# Supplementary Note: Mutations in an Antibody Fv against a Histidine Kinase from Cytophagales

The target is a histidine kinase from Cytophagales; the sequence shown may be one domain of it.

Target sequence: MVDVLYVEDNPNDADIFSRLIRKLNRPITYTVISSGSEAIEYLTGKGRYEQQRTVLPKLVLMDLNLDGVSGFDVVEQARALERTRHIPIVAFSTSDNPNDIKSAYDAGINAYVVKPGSYQETGDVLEKLCDFWLGNNTRTDYK

Starting antibody Fv, VH then VL, each numbered sequentially: VH: EVQLEQSGAELMKPGASVKISCKATGYTSDFYDIEWIKQRPGHSLEWIGEIEADSGKTYYNEKVKGKVTFTADASSNTAYMQLSSLTSEDSAVYYCARDHSGKSYWGQGTTLTVSS VL: DIELTQSPATLSVTPGDSVSLSCRASQSVGNNLHWYQQKSHESPRLLIKYASTLLSGIPSRFSGSGSGTDFTLSINSVETEDFGVYFCQQMLSLPITFGGGTKLDIK

Structure prediction before any mutation:
Amino acid sequence: MVDVLYVEDNPNDADIFSRLIRKLNRPITYTVISSGSEAIEYLTGKGRYEQQRTVLPKLVLMDLNLDGVSGFDVVEQARALERTRHIPIVAFSTSDNPNDIKSAYDAGINAYVVKPGSYQETGDVLEKLCDFWLGNNTRTDYK
Amino acid sequence: EVQLEQSGAELMKPGASVKISCKATGYTSDFYDIEWIKQRPGHSLEWIGEIEADSGKTYYNEKVKGKVTFTADASSNTAYMQLSSLTSEDSAVYYCARDHSGKSYWGQGTTLTVSS
Amino acid sequence: DIELTQSPATLSVTPGDSVSLSCRASQSVGNNLHWYQQKSHESPRLLIKYASTLLSGIPSRFSGSGSGTDFTLSINSVETEDFGVYFCQQMLSLPITFGGGTKLDIK
């Protein structure tokens, strides 16, 4: 079972996530994917994942600012598919631009979190995200 | 470019204490965590722990609890590891390391020899 | 603690050979498995992050694969500068742990 899929093409932000997640008071399994095209393949079970049994994540943490296939496109693709339509998707972005936030909600995210400016604040936010989406949130099973 | 420069080799007697430094140079505004790693001759790498440079918060491998203390001086971009009550089992090369921009930077290593 | 078991302990090859190095985790680490190279008298050098992501500046003859508990580092057409020791590392949970290493030796 994969708890979190983090889609992030900035290697420093991916490393910060990995360091902070392993410091939480609960064990959390995760996969980091660095491109929107690979994220779509993972979620759809296509392309490089076609010969694997893909395990859908409990939560997708999505950086919307990806090179190539955008995070908006990944969200829209996930919402179009019966298999992934109900997976919680939380945008995790440096942008606080109201137009970006609105566009993300229109694409189908469940929540929008602006990346904090400090390592410590990022750790606090990640703990809250994991507590709610992995602990309190009730998910559907897709078959 | 980030570089990690460690203090020089140490020859110590059993029971003594030693403090190894790790100074970061270059652009360091993204300086978050410093890892400390031990490598005895012919052995693999052993994670000792880490210190968060901005908060001073520390995380230790349980195997070294009571042996090791991490500190940091943000004004000089220097992290320190103190080893106490030295034994021959502490003879090793000690590395500091950190991530920056998706890369992992390692100090040159500090050789500690504990000899009676 | 998550134990990483590397095999073989030593691999003797001729330059130009292709090789695969194995790392097995005692429990699933997802894709949180990283590969380092250490040459004699040098600090470890990160080659691959997240099982398969090759770092900038690392030759394309290196590749990584696997997820969960079974991981492979592959070197296509070994060159003389590739000899040394290779370590896998997990960063999923504390304590961070390393494998015992695979020494890549000239035959």
């Amino acid at each position: 079972m994969v708890d979190v899929l983090y889609v992030e093409d900035n290697p420093n932000d991916a490393d910060i996530f990995s360091r902070l997640i392993r410091k939480l008071n609960r064990p959390i399994t995760y996969t980091v994917i660095s491109s929107g095209s690979e994220a779509i393949e993972y979620l759809t079970g296509k392309g490089r994942y076609e010969q694997q049994r893909t395990v859908l994540p409990k939560l997708v943490l999505m950086d919307l600012n990806l090179d190539g296939v955008s995070g908006f496109d990944v969200v829209e693709q996930a919402r179009a598919l019966e298999r992934t339509r109900h997976i919680p998707i939380v945008a995790f972005s440096t942008s606080d631009n109201p137009n970006d936030i609105k566009s993300a909600y229109d694409a189908g995210i469940n929540a929008y979190v602006v990346k904090p400016g400090s390592y410590q604040e990022t750790g606090d936010v990640l703990e809250k995200l994991c507590d709610f989406w992995l602990g309190n949130n009730t998910r559907t099973d897709y078959k | 470019e980030v570089q990690l420069e460690q203090s020089g080799a140490e020859l110590m007697k059993p029971g003594a204490s030693v403090k190894i430094s790790c100074k970061a140079t270059g652009y360091t505004s993204d300086f978050y965590d410093i890892e400390w790693i031990k490598q005895r001759p012919g052995h693999s790498l052993e994670w000792i722990g880490e210190i968060e440079a901005d908060s001073g918060k520390t995380y230790y491998n349980e195997k070294v609890k009571g042996k090791v203390t991490f500190t940091a001086d943000a004004s000089s971009n220097t992290a320190y590891m103190q080893l106490s009550s030295l034994t021959s089992e502490d003879s090793a090369v000690y590395y500091c390391a950190r991530d920056h921009s998706g890369k992992s930077y390692w100090g040159q290593g500090t050789t500690l020899t504990v000899s009676s | 603690d998550i134990e990483l078991t590397q095999s073989p302990a030593t691999l003797s090859v001729t330059p130009g050979d292709s090789v695969s190095l194995s790392c097995r985790a005692s429990q699933s680490v997802g894709n949180n498995l990283h590969w380092y190279q250490q040459k004699s008298h040098e600090s470890p050098r990160l080659l691959i992050k997240y099982a398969s992501t090759l770092l900038s500046g690392i030759p394309s003859r290196f590749s990584g694969s696997g997820s969960g508990t079974d991981f492979t580092l592959s070197i296509n057409s070994v060159e003389t500068e590739d000899f040394g020791v290779y370590f896998c590392q997990q960063m999923l949970s504390l304590p961070i742990t390393f494998g015992g290493g695979t020494k890549l030796d000239i035959k």

The structures and the effects on binding described here are all computed from models, and none has been measured.

## CDR-H2

The first candidate carries one mutation, VH Glu52 to Gly. By the score it is level with the baseline, the starting design. Glu52 forms a salt bridge with target Lys23, and Gly52, which has no side chain, makes no steady contact with the target. Elsewhere, VH Phe31 comes to pack against target Ile16. The loss may be tolerated because VH Asp33 and Glu50 also pair with Lys23 in the baseline. The baseline stays as it is.

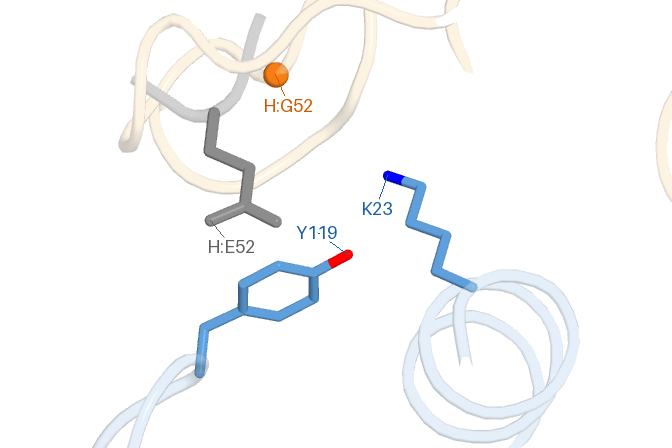
VH Glu52 to Gly, with the old side chain in gray, the new residue in orange and target residues Lys23 and Tyr119 in blue. In every panel, a dashed line is a polar contact in that particular model; some don't hold up in repeat predictions, and the text doesn't count them.

In the next candidate, VH Glu50 becomes Trp, and predicted affinity is far lower. Glu50 sits between two basic target residues and forms salt bridges with both, Arg22 and Lys23. The model does not place Trp50 with any confidence, so its new contacts cannot be read. A likely reason for the drop is charge: Trp is large and neutral, and cannot replace an acid facing two positive side chains. Glu50 is retained.

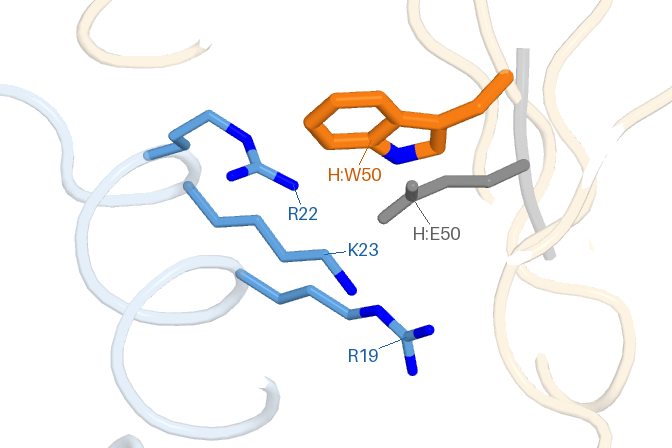
VH Glu50 to Trp, shown with target residues Arg19, Arg22 and Lys23.

## CDR-L1, CDR-H1 and CDR-L3

VL Asn32 to Asp defines the next candidate, which shows no clear difference from the baseline. Asn32 lies against target Tyr30, packing on it and hydrogen bonding to both its side chain and its backbone. Asp32 keeps the packing and the side-chain hydrogen bond but loses the one to the backbone. VL Tyr50 also loses a hydrogen bond to target Ser18. Asp is close to Asn in size and still polar, which may be why so little changes. The mutation is not carried forward.

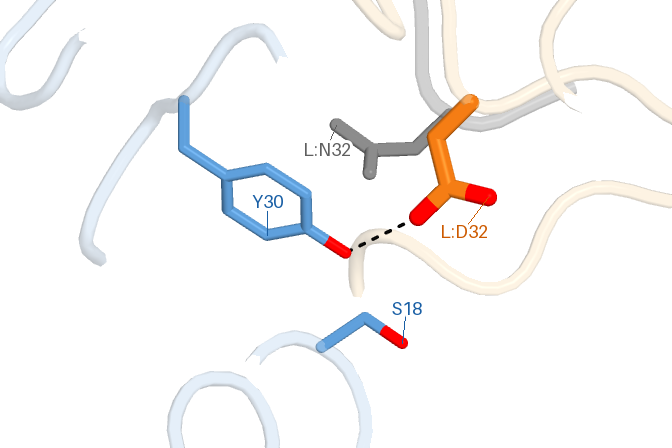
VL Asn32 to Asp, shown with target residues Ser18 and Tyr30.

Two mutations come together in the following candidate, VH Asp33 to Pro and VL Leu92 to Gln, and the pair leaves predicted binding about where it was. Asp33 forms salt bridges with target Arg19 and Lys23, hydrogen bonds to Tyr119 and packs on Arg19; Pro33 keeps only the packing. On the light chain, Leu92 rests on target Tyr30, and Gln92 does the same while adding a hydrogen bond to the backbone of Ile28. VH Tyr32 gains packing and hydrogen bonds at target Asn12, whereas VH Glu35 and Glu50 lose their salt bridges with Arg22. These gains and losses may offset one another, but the pair does not show what either mutation does alone. The baseline is unchanged.

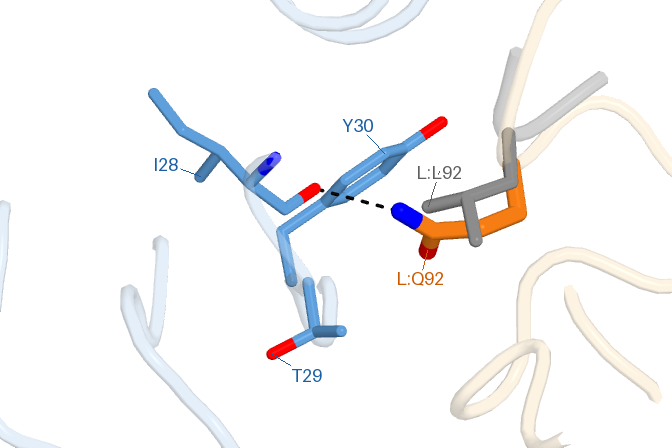
VL Leu92 to Gln, shown with target residues Ile28, Thr29 and Tyr30.

## CDR-L2, CDR-L3 and CDR-L1

VL Tyr50 to Ile is predicted to weaken binding. Tyr50 hydrogen bonds to the backbone of target Ala14 and to Asp15 and Ser18, and it packs on Val32. Ile50 has no steady contact with the target at all. Ile cannot form side-chain hydrogen bonds, and here it also loses the packing on Val32; together these losses probably account for the result. Tyr50 stays.

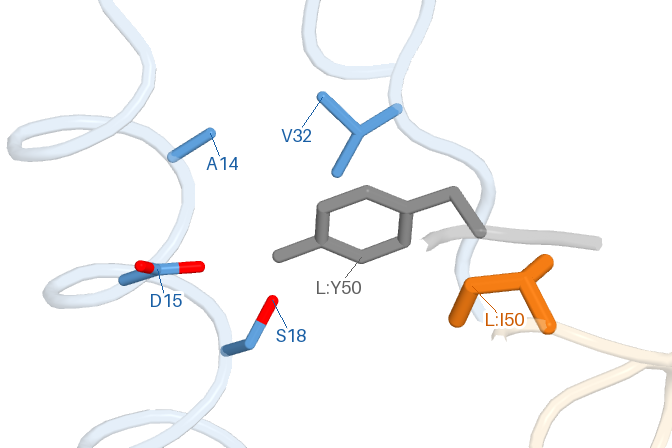
VL Tyr50 to Ile, shown with target residues Ala14, Asp15, Ser18 and Val32.

VL Leu92 returns in the next candidate, this time mutated to Ile, and the result is superior to the baseline by the score. Where Leu92 packs on target Tyr30 alone, Ile92 packs on Ile28, Thr29 and Tyr30. The change is not free of cost: VH Asp99 gives up its salt bridge with target Arg19, though its backbone now hydrogen bonds to that residue, and VL Tyr50 loses its hydrogen bond to Ser18. Broader apolar packing is a plausible source of the gain. Ile92 is carried forward in a new baseline.

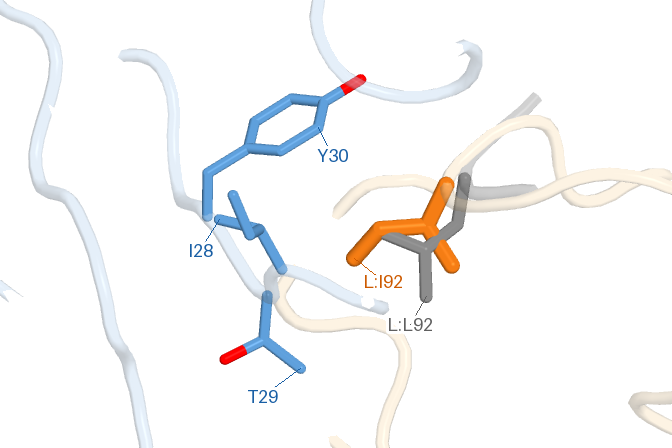
VL Leu92 to Ile, shown with target residues Ile28, Thr29 and Tyr30.

With VL Asn31 changed to Ser, predicted affinity is lower. Asn31 packs on target Thr31 and hydrogen bonds to the backbone of Val32. Ser31 makes only slight contact with Tyr30 and Thr31, and the hydrogen bond is gone. VH Asp33 gains packing on target Tyr119, evidently without making up the difference. Ser is still polar but shorter, so reach is the likely problem. Asn31 is kept.

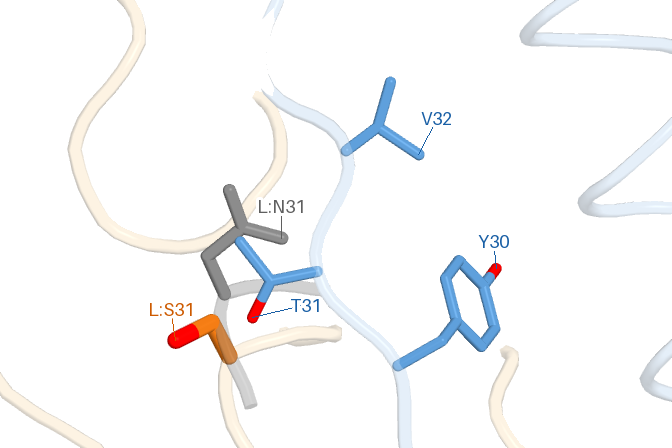
VL Asn31 to Ser, shown with target residues Tyr30, Thr31 and Val32.

The next candidate combines VL Gly30 to Ala with VL Met91 to Glu, and it is predicted to strengthen binding. Residue 30 touches target Tyr30 and Thr31 only lightly, before and after. Position 91 changes more: Met91 grazes Ser18, Arg22 and Tyr30, while Glu91 forms a salt bridge with Arg22. VL Tyr50 also recovers its hydrogen bond to Ser18. An acid beside a basic residue is a sensible explanation, but Ala30 arrives at the same time and its share cannot be separated. Both mutations enter the baseline.

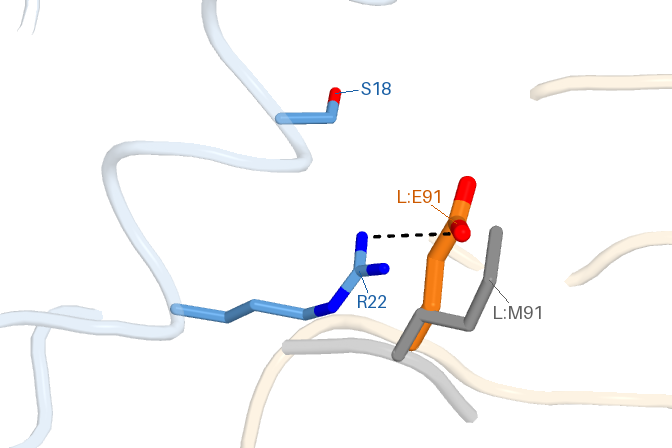
VL Met91 to Glu, shown with target residues Ser18 and Arg22.

## CDR-H1 and CDR-H3

VH Tyr32 to Phe makes no clear difference to predicted binding. In the baseline, Tyr32 packs on target Ile16 and Tyr119, while Phe32 has no steady contact. Since the two residues differ only by a hydroxyl, the lost packing is surprising, and the contacts do not explain why it costs nothing. Tyr32 remains.

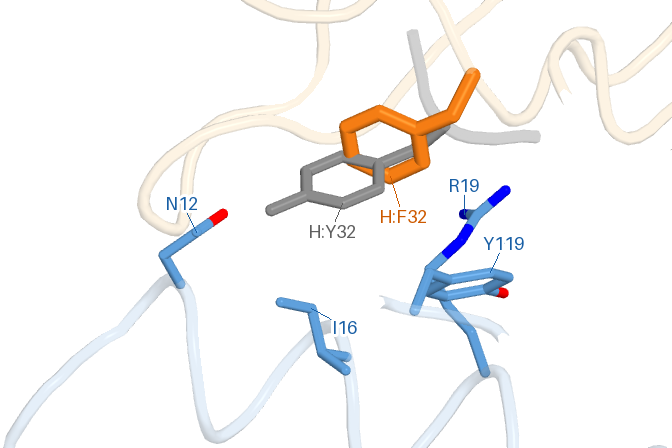
VH Tyr32 to Phe, shown with target residues Asn12, Ile16, Arg19 and Tyr119.

VH Asp99 to Gln also scores level with the baseline. Both side chains touch target Asp15 and Arg19 only lightly. The neutral Gln gives up attraction to Arg19 but also repulsion from Asp15, and these effects may roughly cancel. Asp99 is retained.

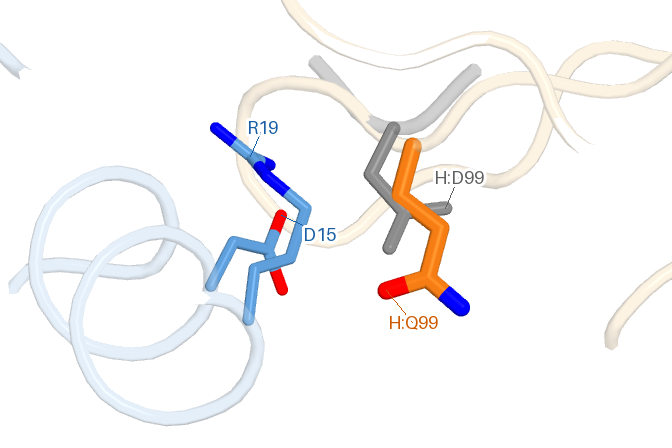
VH Asp99 to Gln, shown with target residues Asp15 and Arg19.

## CDR-L3 and CDR-H1

A candidate with VL Ile96 changed to Tyr is far inferior by the score. Ile96 only brushes target Arg22, whereas Tyr96 packs on it and hydrogen bonds to it. That looks like an improvement until the neighbors are considered: VH Glu35 and Glu50 both lose their salt bridges with Arg22, and VL Leu94 no longer packs there. The bulkier Tyr probably gains its contacts at the expense of stronger charge pairing. Ile96 stays.

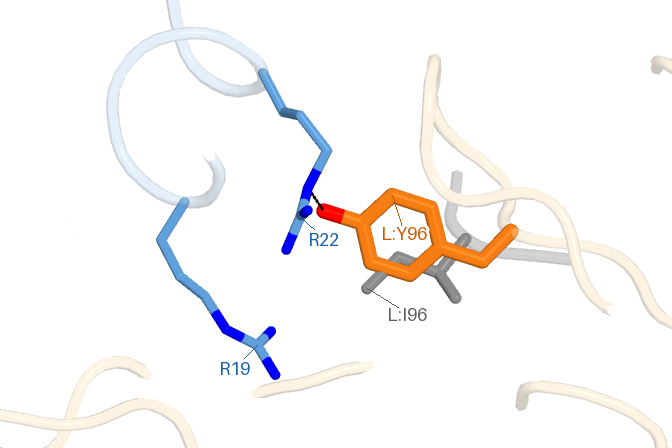
VL Ile96 to Tyr, shown with target residues Arg19 and Arg22.

VH Asp33 is mutated again, now to Trp, with no clear change in predicted affinity. The salt bridges with target Arg19 and Lys23 and the hydrogen bond to Tyr119 disappear; in their place, Trp33 packs on Ile16, Arg19 and Tyr119. VH Glu52 gains a hydrogen bond to Tyr119, and VH Glu35 loses its salt bridge with Arg22. Broad aromatic packing may compensate for the missing charge. Asp33 is kept in the baseline.

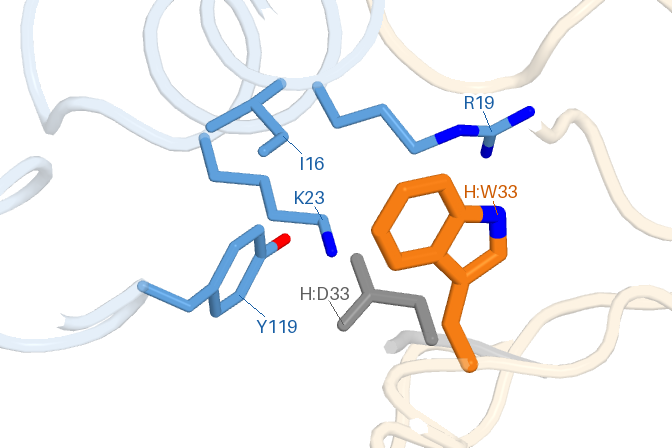
VH Asp33 to Trp, shown with target residues Ile16, Arg19, Lys23 and Tyr119.

## CDR-L2 and the adjacent framework

VL Lys49 to Arg and VL Tyr50 to Phe, made together, leave the score essentially where it was. Arg49 preserves the salt bridge that Lys49 forms with target Asp15, as expected when one basic residue replaces another. Phe50 still packs on Val32 but, lacking a hydroxyl, loses the hydrogen bond to Ser18. That bond may matter little, although the paired change leaves this uncertain. Neither mutation is adopted.

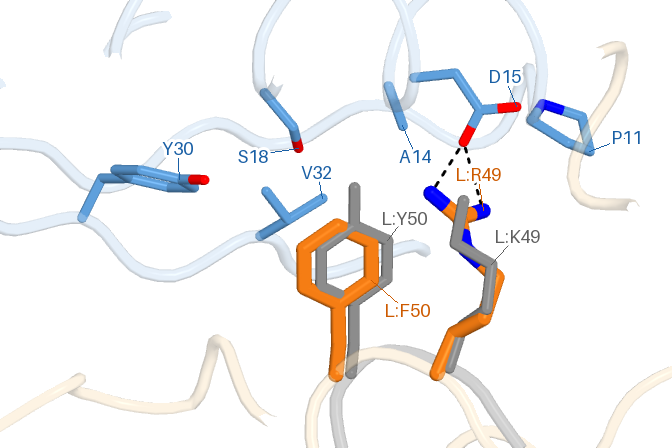
VL Lys49 to Arg and Tyr50 to Phe, shown with target residues Pro11, Ala14, Asp15, Ser18, Tyr30 and Val32.

VL Tyr50 to Arg, tested alone, is predicted to strengthen binding by a large margin. Arg50 keeps the packing on target Val32 and loses the hydrogen bond to Ser18. On the heavy chain, Phe31 now packs on target Tyr119 and Asp99 on Asp15, while Tyr32 leaves Tyr119. A positive charge in the neighborhood of acidic Asp15 may help, but the model shows no salt bridge between them, so the contacts do not fully explain so large a gain. Arg50 joins the baseline.

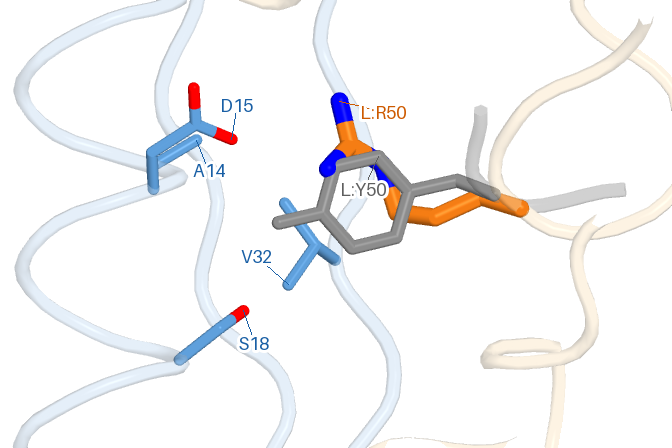
VL Tyr50 to Arg, shown with target residues Ala14, Asp15, Ser18 and Val32.

## CDR-H3 and CDR-L1

VH Gly102 to Tyr and VL Asn31 to Thr form another paired candidate, for which predicted affinity is far lower. The backbone of Gly102 hydrogen bonds to target Asp15; Tyr102 packs on Pro11 instead. Thr31 makes only light contact with Tyr30, Thr31 and Val32, without the backbone hydrogen bond of Asn31. The heavy chain shifts as well: Tyr32 packs on Ile16 and Tyr119 and Ser101 on Pro11, while Phe31 leaves Tyr119 and Asp99 leaves Asp15. A bulky side chain in place of Gly may disturb this loop, but the two mutations cannot be judged separately. The baseline stands.

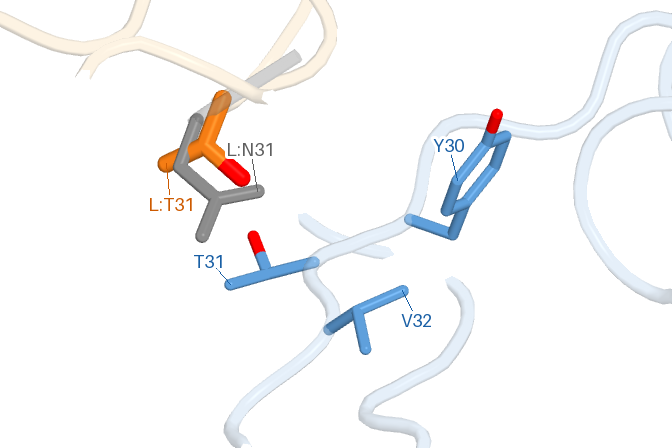
VL Asn31 to Thr, shown with target residues Tyr30, Thr31 and Val32.

## The resulting complex

The strongest design by prediction is therefore the baseline with four VL mutations: Gly30 to Ala, Tyr50 to Arg, Met91 to Glu and Leu92 to Ile. Its predicted affinity is far higher than that of the starting design.

Final antibody Fv, VH then VL: VH: EVQLEQSGAELMKPGASVKISCKATGYTSDFYDIEWIKQRPGHSLEWIGEIEADSGKTYYNEKVKGKVTFTADASSNTAYMQLSSLTSEDSAVYYCARDHSGKSYWGQGTTLTVSS VL: DIELTQSPATLSVTPGDSVSLSCRASQSVANNLHWYQQKSHESPRLLIKRASTLLSGIPSRFSGSGSGTDFTLSINSVETEDFGVYFCQQEISLPITFGGGTKLDIK

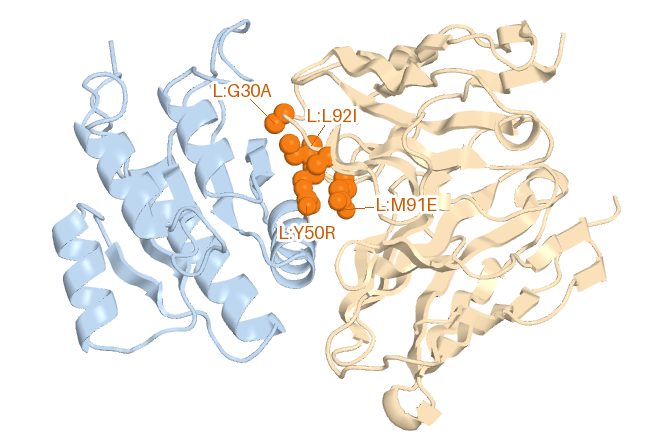
The whole final complex, with the target in pale blue, the binder in pale orange and the side chains that differ from the start as orange spheres.

## What this target favors in a binder

The predictions favor acidic side chains facing the target's basic patch of Arg19, Arg22 and Lys23. VH Glu50 is the clearest case, since Trp there is strongly disfavored. VH Glu35 pairs with Arg22 but is never varied, and VL Glu91 appears beneficial, though it is tested only alongside Ala30. Not every acid is essential: Gly at VH 52, Gln at VH 99 and Trp at VH 33 all score about level. VL 96 is best left as Ile, because Tyr there coincides with the loss of neighboring contacts to Arg22.

Along target residues 28 to 32, the light chain does well with a close, varied fit. Ile is favored at VL 92 for apolar packing. Asn is favored at VL 31, where Ser is worse and Thr appears only in a poor pair. VL 32 accepts either Asn or Asp.

Near target Asp15, a basic residue suits VL 49, and Arg is strongly favored at VL 50, where Ile, which loses the packing on Val32, is best avoided. Gly at VH 102 also seems worth keeping, with the caution that its replacement by Tyr is never tested alone.